Minibinder variants against a glutaredoxin domain-containing protein

The target is a glutaredoxin domain-containing protein from Betaproteobacteria.

Target sequence: MARVIMLLMIAGALQFAWKHYGTSRSNTEYSSTKMSQLASAVKPGEVTMYSTTECFYCVEAKSWLNQNGFAFTECNMTIDPRCQQEFNAYGAIGTPFLIVRGHQMKEGFSTDEFLQALSS

Starting binder: EKYNFKFSKKNRKKYYFFNFKYYRILRKYIEEEGLLPEFKKLSKEERALFMTAASFNAEEEGMSEEELLELARDVLRDRKLLERMIREFERQ

Predicted complex (target, then binder):
């Protein structure tokens, strides 16, 4: 009697722990795995950032891209007039301005918008 | 206080960028008005914070180019004022 009740309580606790542990671990691993898959799929020329030399949000965006292994080309308008010409032709007004597989991030850098553009 | 360095949350939330127009104006004046030595004393991170925070402050206050030049002179020549502007910008 007591052994059977104890085994049922242990099985229920293990099933509860497995459900909650697996769900939490699965969410964390999926996000990290998805990030790595997206980063490894980026081809040369697919991500361009228009920037300036003194741009706080450009520094933050580059830091995030580098930390997560996303390749990109930087077009610095402070030192390259062609970059400014391209920026103006897109109708952009501020930096950082990213183009991600043709998607124009005209509202500044957002990790959600960046990842969504790579996932489409 | 001459400068009230208020950075509204809607500006910070809506724009993870700063306007290239204000960037060009600030760089022109720093170079032409003899502020380059003061600007170059700043670390790379401080220069980026200054340019971004000054541009946001100018946009929020609707500053003229002359007012922006005066802001740049005052802030780049007063370490305490610079630190307050950066602190208020980062706090937002």
């Amino acid at each position: 009697m007591a052994r059977v009740i104890m085994l049922l309580m242990i099985a229920g606790a293990l099933q509860f722990a497995w459900k909650h542990y697996g769900t939490s671990r699965s969410n964390t691993e999926y996000s990290s795995t998805k990030m790595s898959q997206l980063a490894s799929a980026v081809k040369p020329g697919e991500v361009t950032m228009y920037s300036t030399t003194e741009c706080f949000y450009c520094v933050e965006a580059k830091s995030w891209l580098n930390q997560n292994g996303f390749a990109f080309t930087e077009c610095n308008m402070t030192i390259d007039p062609r970059c400014q010409q391209e920026f103006n032709a897109y109708g952009a007004i501020g930096t950082p301005f990213l183009i991600v597989r043709g998607h124009q991030m005209k509202e500044g850098f957002s990790t959600d918008e960046f990842l969504q553009a790579l996932s489409s | 206080e001459k400068y009230n360095f208020k950075f509204s949350k809607k500006n910070r939330k809506k724009y993870y960028f700063f306007n290239f127009k204000y960037y060009r104006i600030l760089r022109k004046y720093i170079e032409e008005e003899g502020l380059l030595p003061e600007f170059k004393k700043l670390s790379k991170e401080e220069r980026a914070l200054f340019m971004t925070a000054a541009s946001f402050n100018a946009e929020e206050e609707g500053m003229s180019e002359e007012e922006l030049l005066e802001l740049a002179r005052d802030v780049l020549r007063d370490r305490k004022l610079l630190e307050r502007m950066i602190r208020e910008f980062e706090r937002q």

All structures and effects here are computed, by predicting each complex and scoring its interface, and none is confirmed by experiment.

Trial 1 makes the change F18->W in a loop of the starting binder, the first reference, and is predicted to be neutral. F18 rests against target C55 and forms a backbone hydrogen bond with target T95. Tryptophan gives up both and only grazes target I93 and G94. The contacts do not explain why these losses are tolerated.

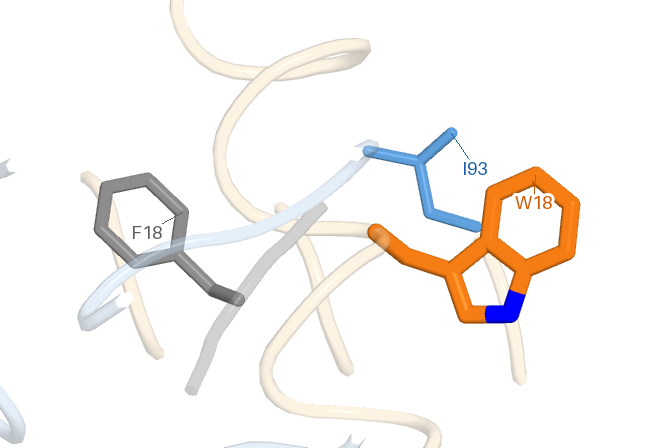
F18->W beside target I93, with the old binder overlaid on the new pose, the old side chain gray, the new one orange and the target blue. Throughout, dashed lines are the polar contacts of just the one model drawn; some don't hold up in repeat predictions, and the text doesn't count them.

Trial 2 tests Y15->G in the same loop. Predicted binding is much stronger. The tyrosine only brushes target Y57, whereas glycine lies lightly along target E107 to S110, and binder Y16 gains a backbone hydrogen bond with target F109. Removing the side chain probably lets the loop settle against this stretch. The variant becomes the reference.

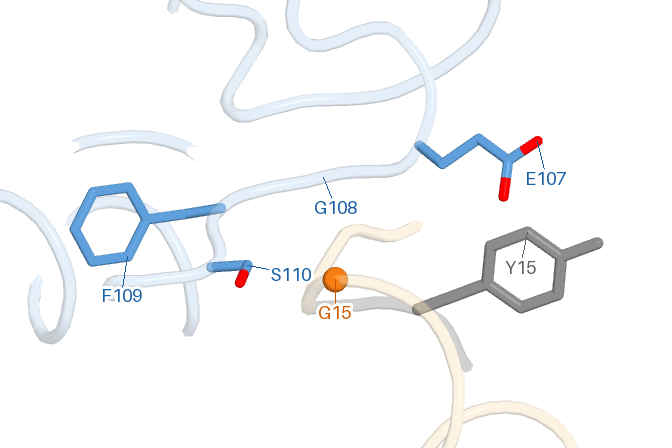
Y15->G with target E107, G108, F109 and S110, the old binder overlaid on the new pose.

Trial 3, Y23->M in helix 1, is far inferior by the score. Y23 sits against target T52 and E54 and hydrogen-bonds to target E54 and T78. Methionine has neither the ring nor the hydroxyl, a likely cause, though the variant cannot be placed reliably on the target.

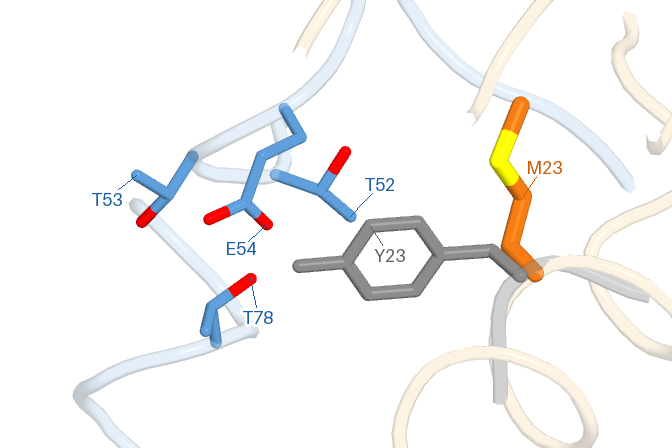
Y23->M superposed on the earlier pose, with target T52, E54 and T78.

In trial 4, F20->Y in helix 1 leaves predicted binding about the same. Both rings nestle among target T52, M77, Q84 and F87, with a backbone hydrogen bond to target I93. Tyrosine adds a hydrogen bond to target Q84, which may only repay the cost of taking its hydroxyl out of water.

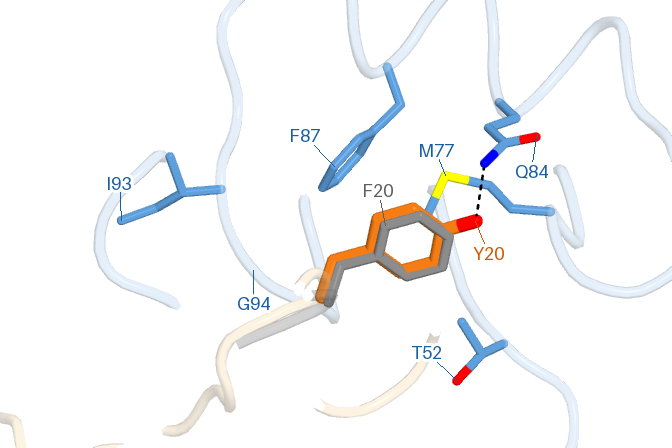
F20->Y among target T52, M77, Q84, F87 and I93.

Trial 5 introduces F18->M, which is predicted to be beneficial. In the reference, F18 touches target C55 and Y57. Methionine lets go of Y57 but keeps C55 and the backbone bond to target T95. Its flexible chain may fit beside the cysteine more easily than either ring tried here. The reference now carries G15 and M18.

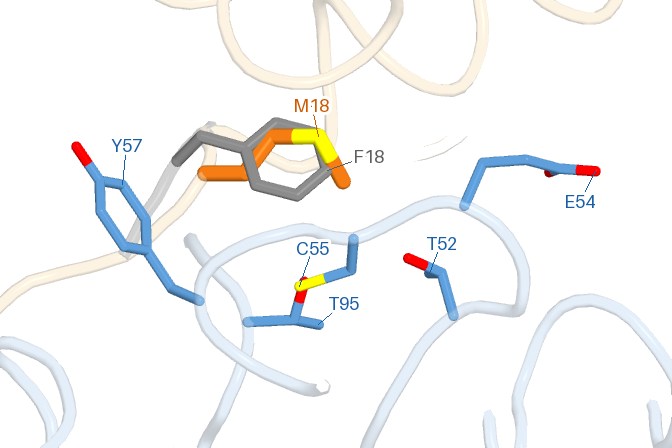
F18->M with target C55, Y57 and T95.

Trial 6 changes binder helix 3 by F56->A, and predicted binding is much weaker. Binder F56 has no consistent target contact in the reference, and the variant has no dependable pose, so contacts do not explain the result. The ring may support the binder's own fold.

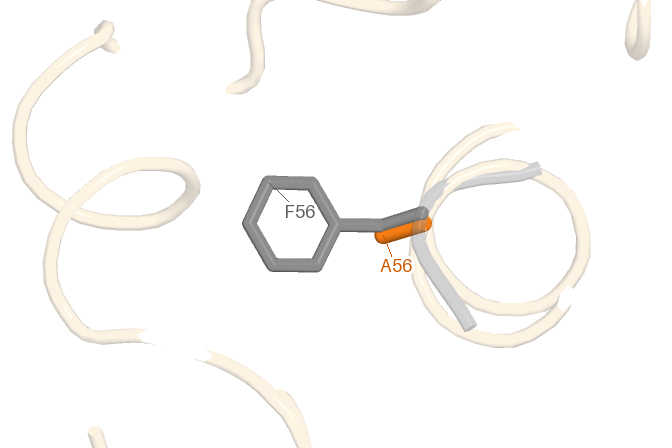
Binder F56->A superposed on the earlier pose, with no target residue near enough to draw.

Trial 7, F17->R in the loop, is level with the reference by the score. Phenylalanine spreads over target I93, G94, T95, E107 and G108. Arginine retains I93, G94 and E107, while a backbone hydrogen bond between binder G15 and target E107 disappears. Arginine's long aliphatic stem plausibly stands in for much of the ring.

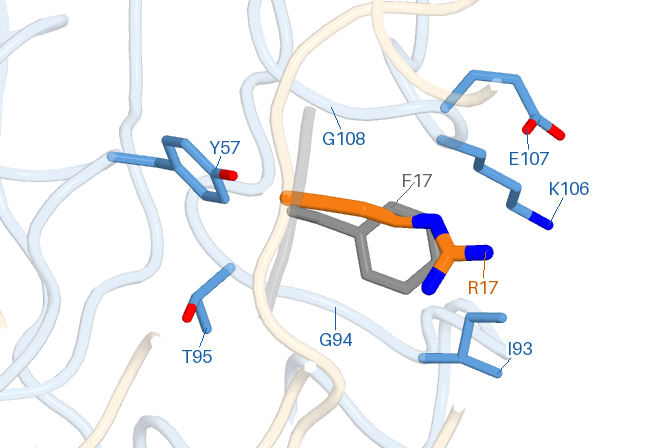
F17->R with target I93, G94, T95, E107 and G108.

Trial 8 tries Y23->F and is predicted to be strongly deleterious. The ring remains, but the hydroxyl that bonds to target E54 and T78 is gone, and the binder's placement becomes uncertain. Together with the methionine result, this suggests that hydrophobic bulk is insufficient here and that the hydrogen bonds matter.

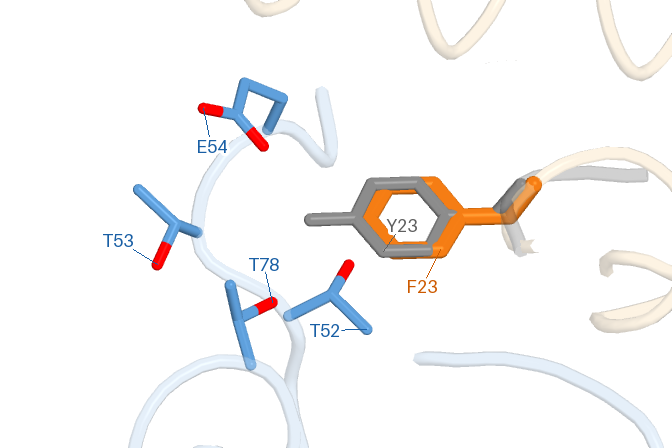
Y23->F superposed on the earlier pose, with target T52, E54 and T78.

With T52->L in binder helix 3, trial 9 gives much weaker predicted binding. The threonine hydrogen-bonds to the backbone of target F56 and fits against target F56 and Y57. No trustworthy pose emerges for leucine, which is larger and would probably leave that backbone group without a partner.

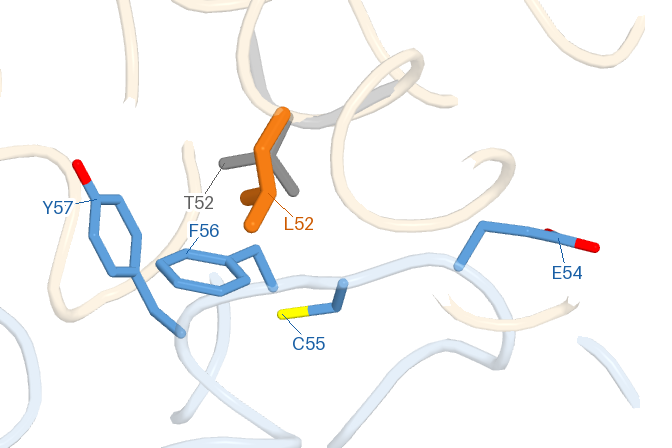
Binder T52->L superposed on the earlier pose, with target C55, F56 and Y57.

Trial 10 places A48->I in the same helix. It is far inferior by the score. Alanine lies directly against target E54, and the isoleucine variant cannot be positioned with confidence. A branched side chain likely needs more room than this close approach allows.

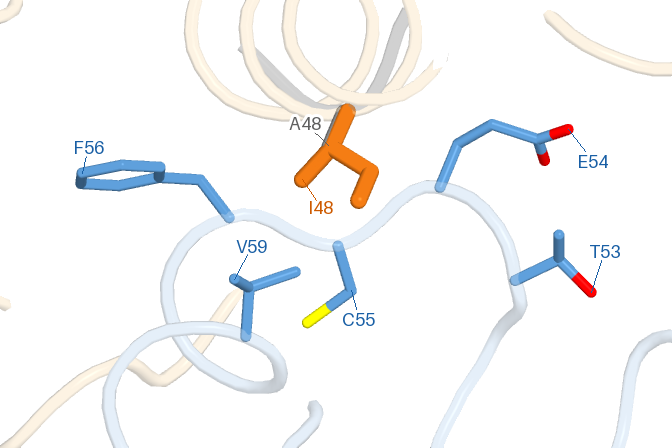
A48->I superposed on the earlier pose, with target E54, C55 and F56.

Trial 11, R47->Y in helix 3, is predicted to be deleterious. Arginine hardly reaches target E54. Tyrosine presses against it, as binder R27 now does, but binder F39 loses target E54 and binder F89 loses target F56. The ring may disturb neighbouring packing, and removing a positive charge near the glutamate may add to the cost.

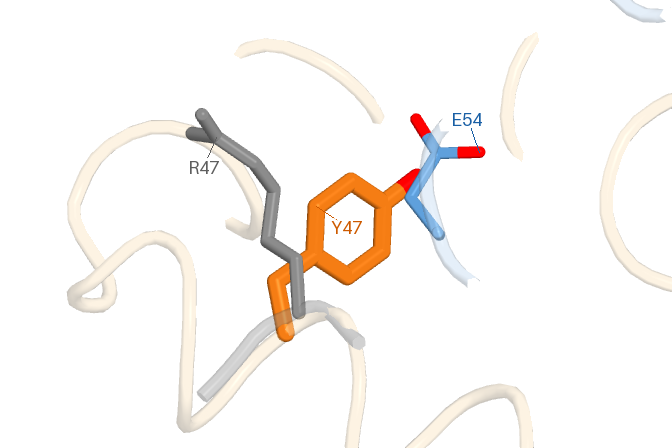
R47->Y beside target E54.

In trial 12, the loop change N19->L is predicted to be neutral. Asparagine skims target I93 and G94, while leucine makes fuller hydrophobic contact with I93. The backbone bond from binder G15 to target E107 is lost, and the added packing brings no net gain.

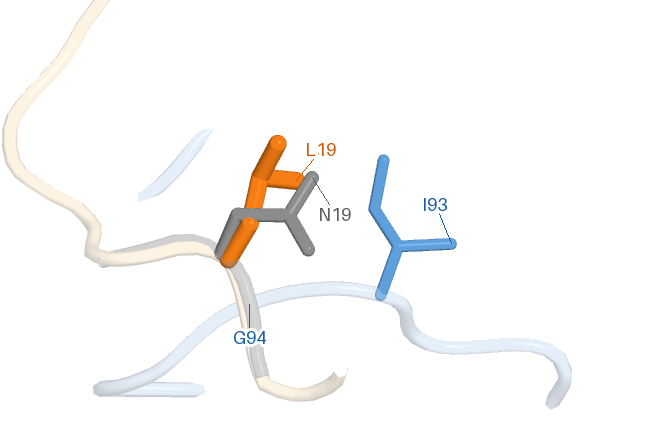
N19->L with target I93 and G94.

Trial 13 makes F20->W, and predicted binding is essentially unchanged. Tryptophan keeps the contacts with target T52, M77, Q84 and F87 and the backbone bond to target I93, although binder G15 again loses its bond to target E107. This pocket appears to accept a larger ring without rewarding it.

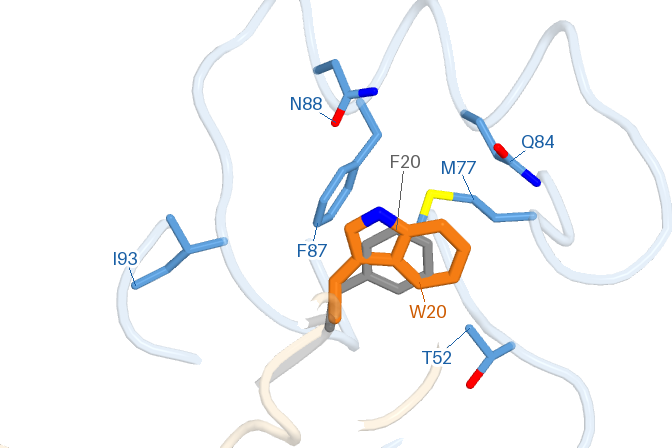
F20->W among target T52, M77, Q84, F87 and I93.

Trial 14 tests M51->N in helix 3. Predicted binding is far weaker. Methionine lies against target E54, and the variant's pose is too uncertain to read. Short, polar asparagine probably cannot supply the same packing, and it is also less favourable in a helix.

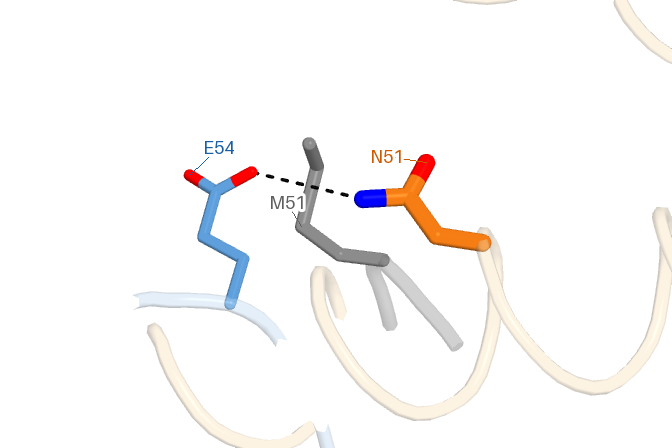
M51->N beside target E54.

Trial 15, R24->Q in helix 1, is superior by the score. Arginine has no persistent target contact, glutamine just reaches target Q84, and the bond between binder G15 and target E107 drops out. These contacts hardly explain the gain, though a neutral residue may ease repulsion in a strongly positive stretch of the binder. Q24 joins G15 and M18 in the reference.

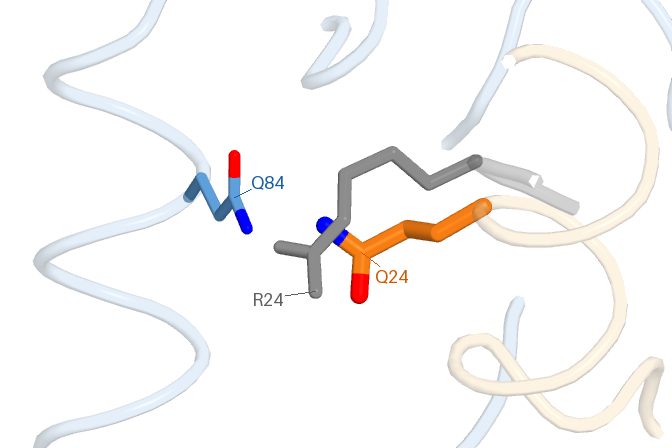
R24->Q beside target Q84.

Trial 16 introduces F20->N, predicted to be strongly deleterious. Asparagine holds on to target F87 and the backbone bond with target I93 but loses target T52, M77 and Q84. Binder A48 also parts from target C55. Since the aromatic replacements are tolerated, the likely problem is an underfilled, largely hydrophobic pocket.

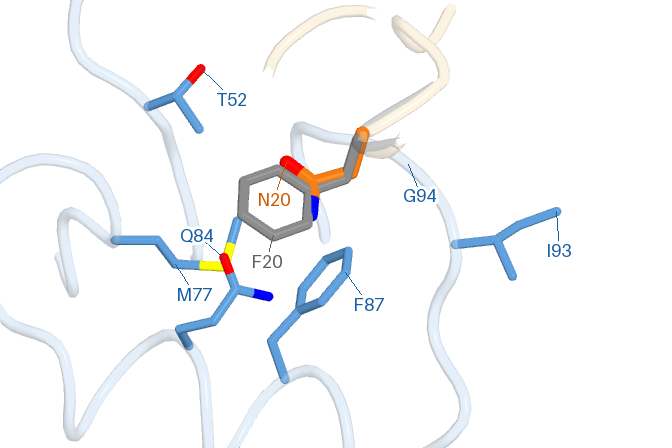
F20->N among target T52, M77, Q84, F87 and I93.

Trial 17 repeats F20->W, now alongside Q24, and is comparable to the reference by the score. Tryptophan again matches phenylalanine's contacts with target T52, M77, Q84, F87 and I93, supporting the idea that several aromatic shapes can fill this site.

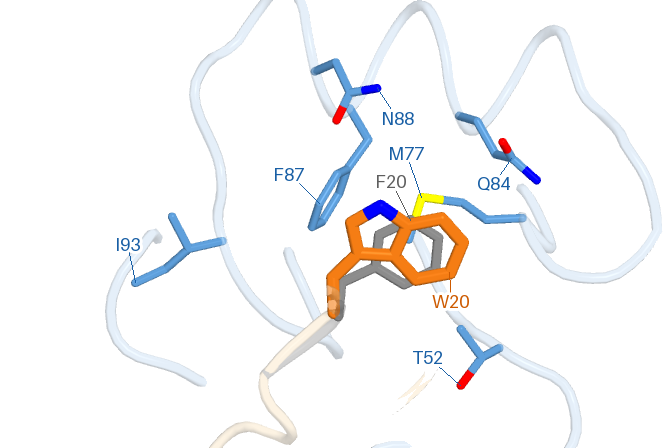
F20->W with target T52, M77, Q84, F87 and N88.

In trial 18, L49->V in helix 3 is predicted to be neutral. Both side chains lean on the ring of target F56, so the smaller hydrophobic residue seems sufficient. The reference keeps leucine.

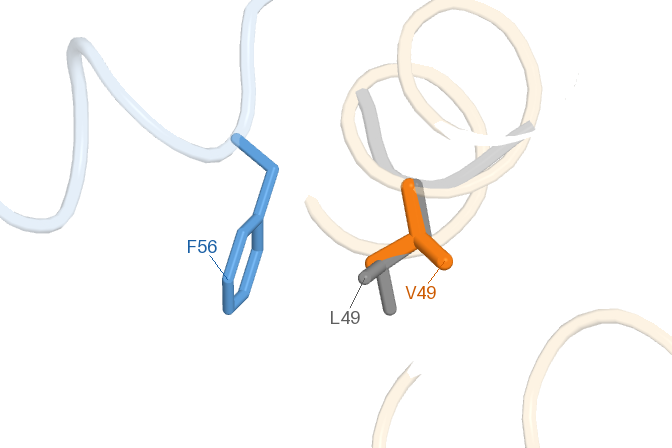
L49->V beside target F56.

Trial 19 makes F39->E in helix 2, and predicted binding is weaker. Phenylalanine borders target E54, whereas glutamate makes no lasting target contact. Lost packing and repulsion between the carboxylates are plausible causes. Binder G15 regains its backbone bond to target E107, but this does not compensate.

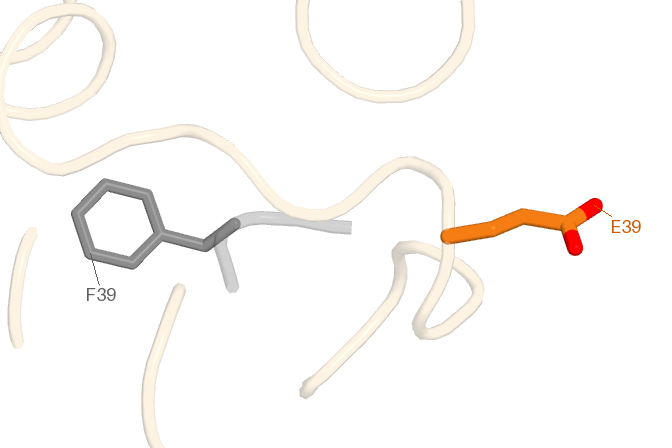
F39->E with the old binder overlaid on the new pose and no target residue near enough to draw.

The best design is that of trial 15, combining Y15->G, F18->M and R24->Q. Its predicted binding is much stronger than that of the start, and its interface is modelled with confidence.

Final binder: EKYNFKFSKKNRKKGYFMNFKYYQILRKYIEEEGLLPEFKKLSKEERALFMTAASFNAEEEGMSEEELLELARDVLRDRKLLERMIREFERQ

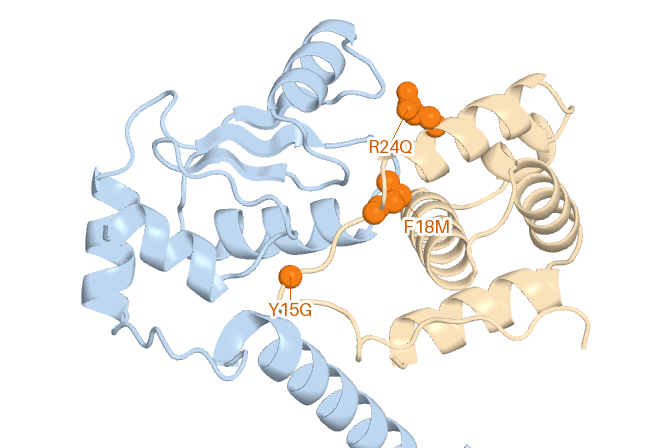
The final complex, with the target pale blue, the binder pale orange and side chains that differ from the start as orange spheres.

The predictions favour a binder that closely surrounds target E54. Binder position 23 calls for tyrosine, with hydrogen bonds to target E54 and T78. Binder F39 and M51 provide nonpolar packing, A48 appears to need its small size, and R27 adds a salt bridge that no trial tests. Nearby, binder T52 suits the backbone of target F56 as a small hydrogen-bonding residue, while leucine or valine at binder position 49 meets that residue's side chain.

Elsewhere on the binder, the predictions favour an aromatic ring at position 20, against target M77 and F87, and a loop with glycine at 15 and methionine at 18, the latter beside target C55. Glutamine is preferred to arginine at 24, and positions 17 and 19 tolerate the replacements tried. The changes predicted to hurt are losing the hydroxyl at 23, adding bulk at 48 or 52, placing a short polar residue at 20 or 51, putting an acid at 39 or tyrosine at 47, and trimming binder F56, even though it makes no steady contact with the target.